User: What surface of the target does this antibody Fv cover? The target is a bacterial phosphocarrier of the HPr family.

Target: MLKQSIEIINKLGLHARASNKFTQTASQFKSEVWVTKNGSRVNGKSIMGLMMLAAAKGTVIELETDGADEAEAMRALTDLINGYFGEGE

Starting binder: VH: EVQLVQSGAEVKKPGASVKVSCKASGYIYTVAHMHWVRQAPGQGLEWIGYIISEYDLTTYRRKFQGRVTMTADTSTSTVYMELSSLRSEDTAVYYCARMDLGPDVPPALAYWGQGTLVTVSS VL: DVQVTQSPSSLSASVGDRVTITCRSSQSVKALNGKSLLSWYLHKPGKAPQLLIYEASSLESGVPDRFSGSGSGTDFTLTISSLQPEDFATYYCQQVHADVLTFGQGTKVEIK

The two are predicted to dock like this:
Amino acid sequence: MLKQSIEIINKLGLHARASNKFTQTASQFKSEVWVTKNGSRVNGKSIMGLMMLAAAKGTVIELETDGADEAEAMRALTDLINGYFGEGE
Amino acid sequence: EVQLVQSGAEVKKPGASVKVSCKASGYIYTVAHMHWVRQAPGQGLEWIGYIISEYDLTTYRRKFQGRVTMTADTSTSTVYMELSSLRSEDTAVYYCARMDLGPDVPPALAYWGQGTLVTVSS
Amino acid sequence: DVQVTQSPSSLSASVGDRVTITCRSSQSVKALNGKSLLSWYLHKPGKAPQLLIYEASSLESGVPDRFSGSGSGTDFTLTISSLQPEDFATYYCQQVHADVLTFGQGTKVEIK
């Protein structure tokens, strides 16, 4: 199991489009993926869960990956976040 | 108050397709997170999938993958569910149901349409 | 896929009886802010389903307080403290897991 804190840096945060890209990326991996904001822990493969979290720009989340491909999952998800979910800002 | 109004009953032959509509009214909302649930005679409720109309995002139960298509027309606040390659076991009442999502909104099906009977017979 | 099993499948009761229905999930129902994503619905023939309980134990607005929900993890209970004539219906629990909704098979509550 890997855990990492990461800041949401894209303008709109974990809104529906970013949440969709996150879940699509996470679902490529067999590992469990969990996202925590302020003690609220949600399934990172769930659009419903991520949208309920409502993590805005500047929010620090805790990202967890757990499974055989946990390192690859963590890298892919952190690269996605640090790349602004492909939104350019 | 949100109201969901569905299209009328349909009679179809095996192998055909059916397209059921669900229009939101009452409050002026964009139609988002619309779920479809069916009940066959003598059976329980069976979830089919949902559409997030704002982003044209769909999730379908695996059983229906490849036979169901959900679409939306946000200008009329209407969502559609189309089921193809119909079989007699697809005879059911089809419901649309709305789930609002947000930090303070529980993920539950709070608003339901009146149901649409689809009968598949030779 | 998650399996959700209700018990009993049917029951007969009289007005005034206390009714208990259980719901068991094959996967632990994951919490959000300590609240389980499990709902209970009432369904009568010819009517749309009606939400009763959300987040395992929260009563939906307008639902009488004779309805209550409890449980966590894999085991959940709906209780009707004193059955009324309008409560004869089929009851469903429903879980959310990874954006997939799963209903229990239903519990029919019939008049004795």

Reply: It covers a largely helical face with a methionine-rich patch. Binder residues carry HC or LC for heavy or light chain, unprefixed residues are the target's, and numbering is sequential along each chain. HC Y50, HC M99, HC L101 and LC V96 surround M48, while LC D99 hydrogen-bonds to S46 and the backbone of I47 and M48. All structures and binding effects here are computed, not measured.

User: How would Y to R at HC position 55 change engagement with the target?

Reply: It weakens predicted engagement. HC Y55 only grazes A16 and R17, and the variant cannot be placed reliably, so its contacts are unknown. Repulsion from R17 is one possible cause. The start remains the reference, meaning the best design so far.

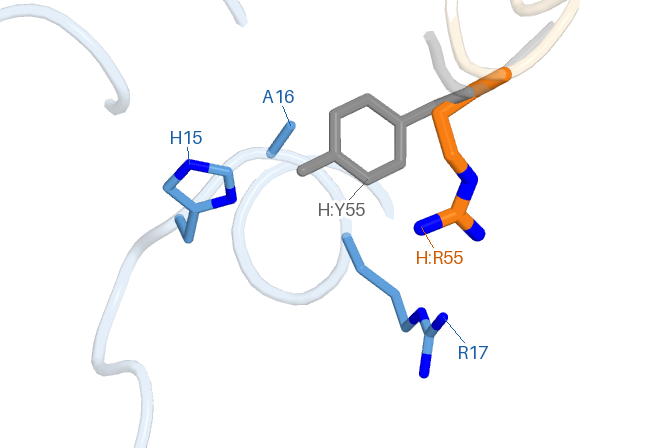
Y (gray) to R (orange) at HC position 55, overlaid on the earlier pose, with target H15, A16 and R17 in blue. Here and below, any dashes link polar atoms that lie close in one sampled model; the text counts only contacts that most of the models share.

User: Is Y to I at HC position 55 favourable for binding?

Reply: Yes, strongly favourable in the prediction, and this variant becomes the reference. Isoleucine packs against A16, R17 and N20, suggesting that a compact, branched side chain fits this helix better than the ring. Elsewhere, HC L57 gains contact with I47, HC L101 with M52, and LC L101 with M48.

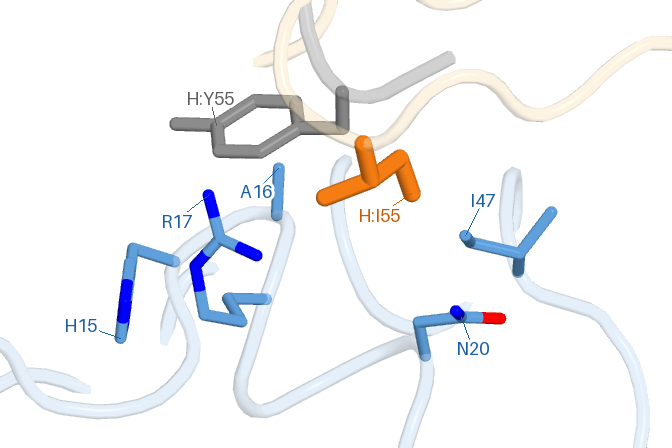
Y to I at HC position 55, with target A16, R17 and N20.

User: Before I order G to L at HC position 102, does it hurt binding?

Reply: Yes, predicted binding suffers. Glycine brushes M51 and M52, whereas leucine finds no lasting contact, and LC L101 loses M48. The added bulk appears to have nowhere useful to go.

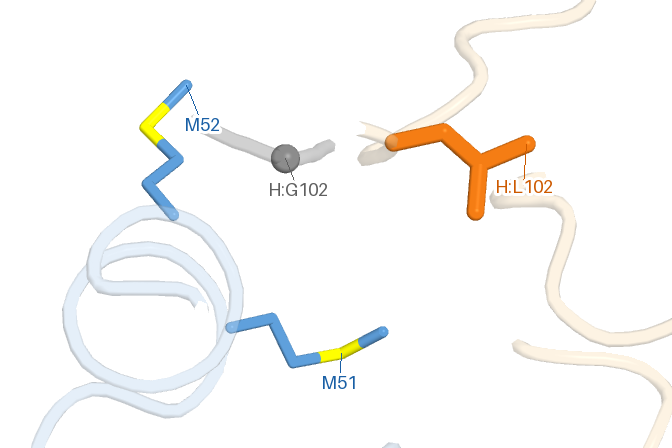
G to L at HC position 102, with target M51 and M52.

User: Would V to N at HC position 31 tighten or loosen the grip?

Reply: Tighten it, by prediction, so the mutation joins the reference. Valine has no steady partner, but asparagine in this CDR-H1 position rests against M51 and hydrogen-bonds to its backbone, which valine's side chain cannot do. HC H33 also gains M48, and HC I52 gains M51. Together these apparently outweigh the contacts lost between HC Y50 and M48, HC P103 and A54, and LC N33 and S40.

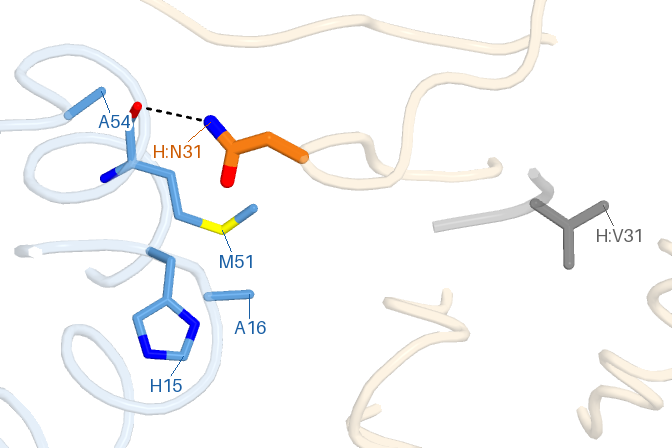
V to N at HC position 31, the old binder overlaid on the new pose, with target A16 and M51.

User: What would I to F at HC position 52 do to engagement?

Reply: It weakens modelled engagement. Isoleucine touches I47 and M51, while phenylalanine keeps I47 but trades M51 for A16. The three contacts just lost return, yet HC N31 loses its hydrogen bond and HC H33 leaves M51. The ring may push the binder off that methionine.

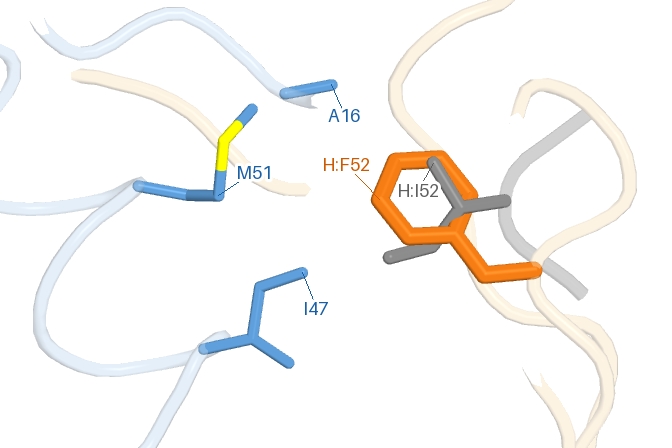
I to F at HC position 52, with target A16, I47 and M51.

User: Is V to I at LC position 96 a favourable change?

Reply: It is predicted to be neutral, so valine stays. Both side chains lie against M48 from CDR-L3. HC Y50 gains M48 as HC M99 and HC L101 lose it, so the extra carbon seems only to redistribute packing.

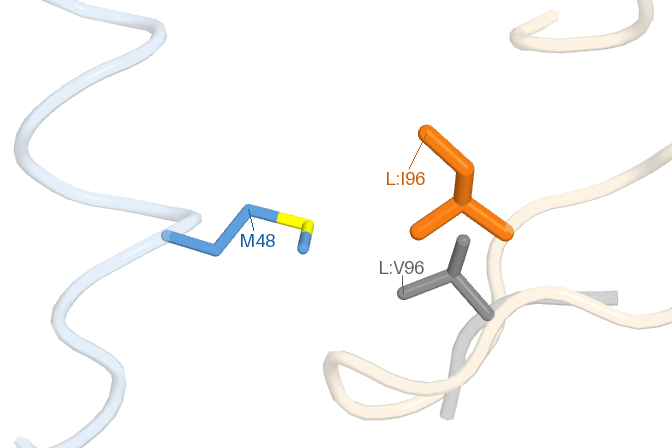
V to I at LC position 96, with target M48.

User: Before P to E at HC position 103 goes on the order sheet, does it hurt binding?

Reply: No, it is essentially neutral in the model, and proline stays. Proline skims K37, M52, L53 and A54, while glutamate forms a salt bridge with K37. HC M99 and HC L101 lose M48, however, which may cancel the benefit, as may the cost of pulling charges away from water.

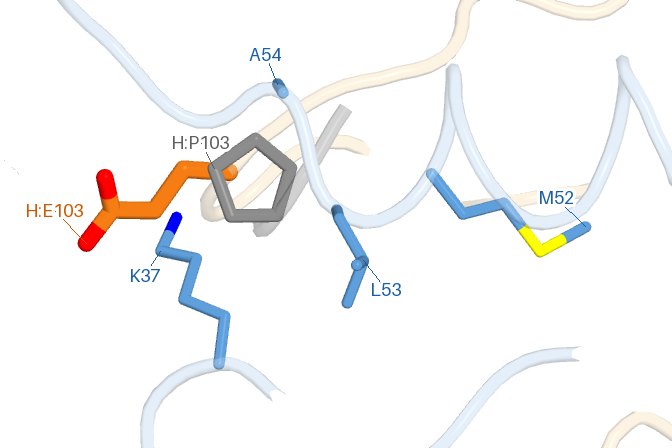
P to E at HC position 103, with target K37, M52, L53 and A54.

User: Would H to I at HC position 33 make the grip tighter or looser?

Reply: Tighter, as computed, and this variant is the new reference. Both residues contact M48 and M51, but nonpolar isoleucine plausibly suits two methionines better than a polar ring does. HC Y50 also regains M48, while LC V96 loses it.

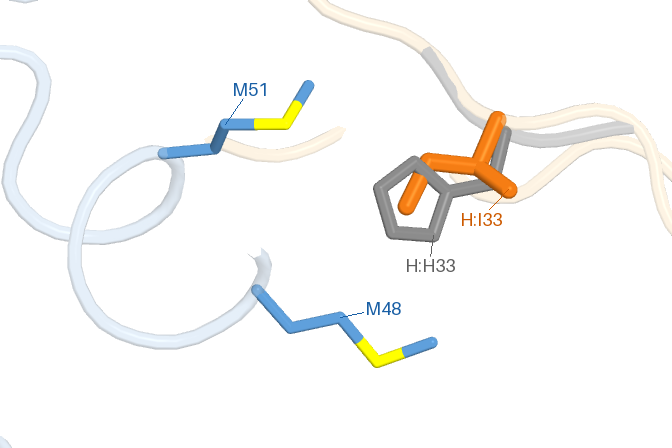
H to I at HC position 33, with target M48 and M51.

User: How would G to M at HC position 102 alter engagement?

Reply: Engagement is predicted to weaken. Glycine lightly touches M51, M52 and A54, while methionine only brushes M52. HC N31 stops packing against M51, and the HC E54 backbone loses a hydrogen bond to R17, suggesting a disturbance beyond CDR-H3.

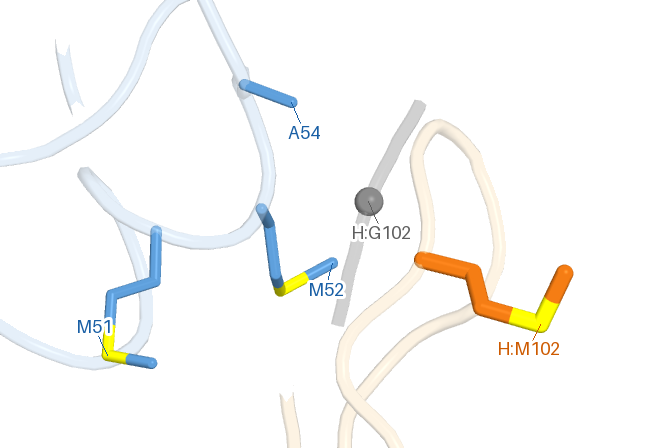
G to M at HC position 102, with target M51, M52 and A54.

User: Does E to W at LC position 55 favour binding?

Reply: It is expected to neither help nor harm, and is not carried forward. Either residue just grazes M52, so this CDR-L2 position is probably too peripheral to matter much.

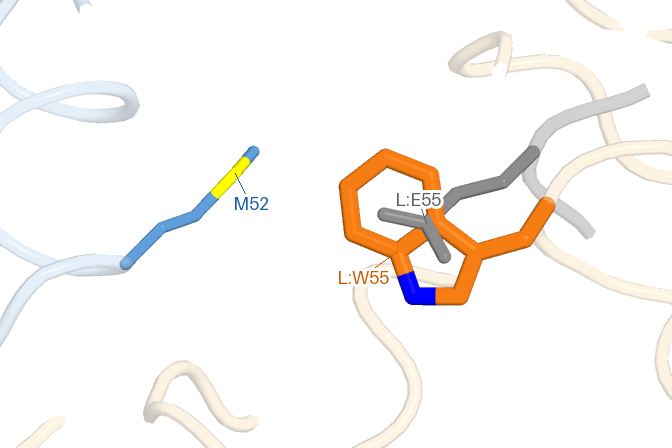
E to W at LC position 55, with target M52.

User: Before I order N to L at HC position 31, is it harmful to binding?

Reply: Yes, modelled binding suffers. Leucine still lies against M51 but cannot make asparagine's hydrogen bond. HC I33 loses M51, HC E54 loses R17, and LC L37 loses M52. With both valine and leucine behind asparagine, the polar amide looks important.

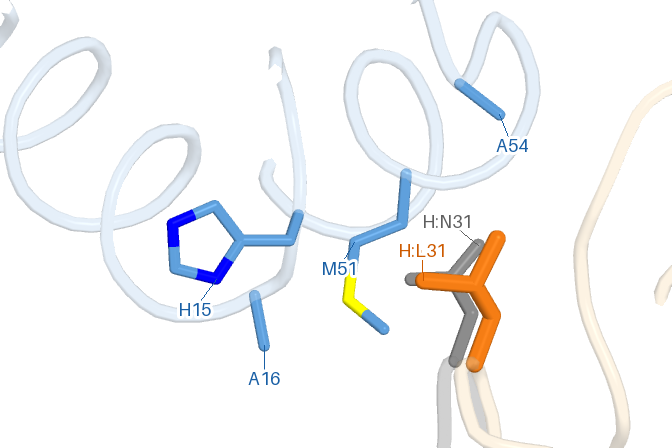
N to L at HC position 31, with target A16 and M51.

User: Would G to D at HC position 102 tighten or loosen the hold?

Reply: Loosen it, the prediction says. Of glycine's light contacts, aspartate keeps only M52, while HC I33, HC E54 and LC L37 lose the same partners as in the previous variant. Branched, flexible and charged replacements all fall short, so the loop probably needs glycine's small size or backbone freedom.

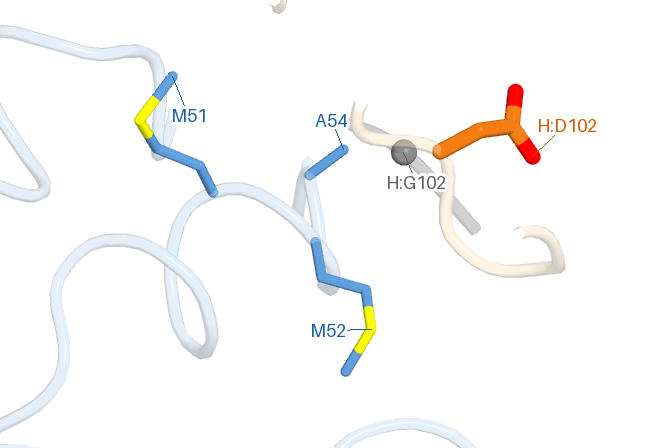
G to D at HC position 102, with target M51, M52 and A54.

User: How would M to W at HC position 99 affect engagement?

Reply: It weakens computed engagement. Tryptophan packs against M48, which HC M99 only skims in the reference. But HC N31 loses both its hydrogen bond and its packing with M51, and HC P107 leaves M52. The large ring may gain its contact by displacing neighbours.

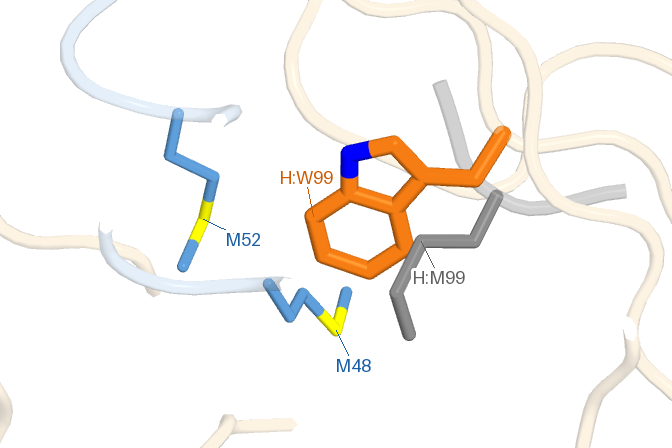
M to W at HC position 99, with target M48 and M52.

User: Is L to Y at HC position 101 favourable?

Reply: No, it is predicted to be highly unfavourable. Leucine spans M51 and M52, whereas tyrosine holds only M51, and HC N31 again loses both interactions with M51. A rigid ring with a polar tip seems poorly matched to the space between these methionines.

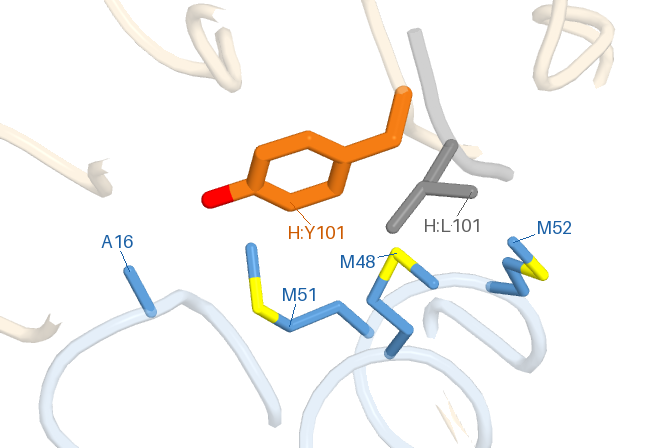
L to Y at HC position 101, with target M48, M51 and M52.

User: Before I list I to M at HC position 52 for ordering, does it hurt binding?

Reply: Yes, binding is expected to suffer. The new side chain keeps I47 and adds M51, but HC N31 loses its hydrogen bond there and HC I33 its packing. The longer chain may compete with CDR-H1 for M51.

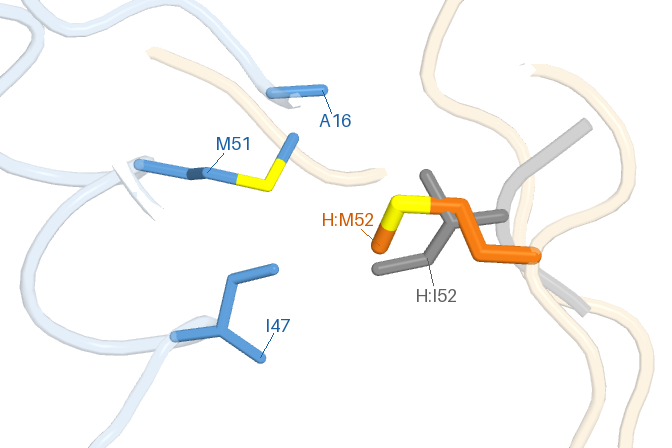
I to M at HC position 52, with target A16, I47 and M51.

User: Would I to E at HC position 55 tighten or loosen the grip?

Reply: Loosen it, in the model. Glutamate keeps A16 and R17 but drops N20, and no salt bridge with R17 appears. The HC E54 backbone bond to R17 also goes. Nonpolar fit seems to count for more here than opposite charge.

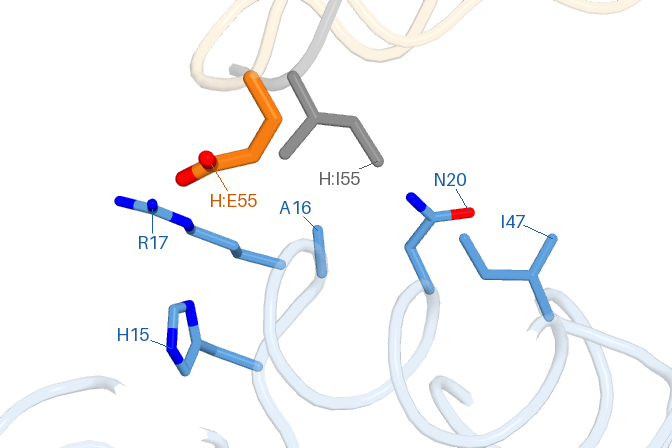
I to E at HC position 55, with target A16, R17 and N20.

User: How would A to V at HC position 32 change engagement?

Reply: Predicted engagement weakens. Alanine grazes M51, valine makes no consistent contact, and neighbouring HC N31 loses its hydrogen bond. The branching may nudge CDR-H1 out of position.

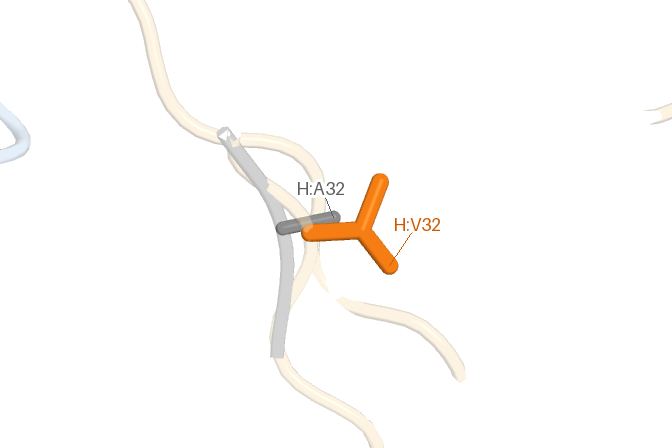
A to V at HC position 32, with no target residue near enough to draw.

User: Is I to L at HC position 52 favourable for binding?

Reply: No, the computed effect is unfavourable. Leucine contacts M51 in place of I47, while HC I33 loses M51 and HC E54 loses R17. These side chains are isomers, so shape is the likely cause, which also fits the phenylalanine and methionine variants.

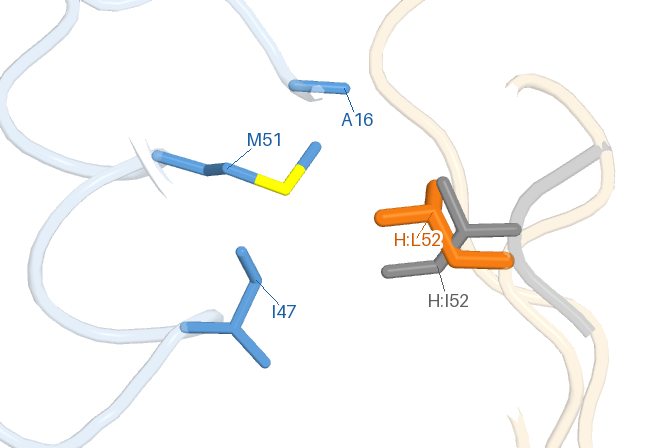
I to L at HC position 52, with target A16, I47 and M51.

User: Which design ranks best overall?

Reply: The one with three HC mutations: V to N at position 31, H to I at position 33 and Y to I at position 55. It is predicted to bind far better than the start, with a confidently modelled interface.

Sequence: VH: EVQLVQSGAEVKKPGASVKVSCKASGYIYTNAIMHWVRQAPGQGLEWIGYIISEIDLTTYRRKFQGRVTMTADTSTSTVYMELSSLRSEDTAVYYCARMDLGPDVPPALAYWGQGTLVTVSS VL: DVQVTQSPSSLSASVGDRVTITCRSSQSVKALNGKSLLSWYLHKPGKAPQLLIYEASSLESGVPDRFSGSGSGTDFTLTISSLQPEDFATYYCQQVHADVLTFGQGTKVEIK

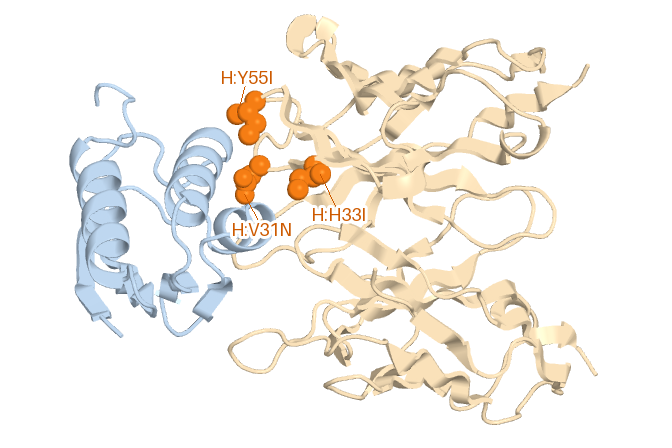
The whole final complex, target pale blue and binder pale orange, with side chains that differ from the start as orange spheres.

User: What does this target want from a binder?

Reply: The predictions favour closely fitted aliphatic side chains on its helices: HC I55 against A16, R17 and N20, HC I52 and HC L57 against I47, HC I33 across M48 and M51, and HC L101 across M51 and M52. HC Y50 and LC L101 also cover M48, while HC P107 and LC L37 cover M52.

They favour polar groups where target backbone is available, with HC N31 bonding to M51, and LC D99, which no variant tests, to I47 and M48.

They disfavour replacing HC G102, enlarging HC A32, charge at HC position 55, and the aromatic rings tried at HC positions 52, 99 and 101. A new contact tends not to pay when it disturbs the existing fit around M51.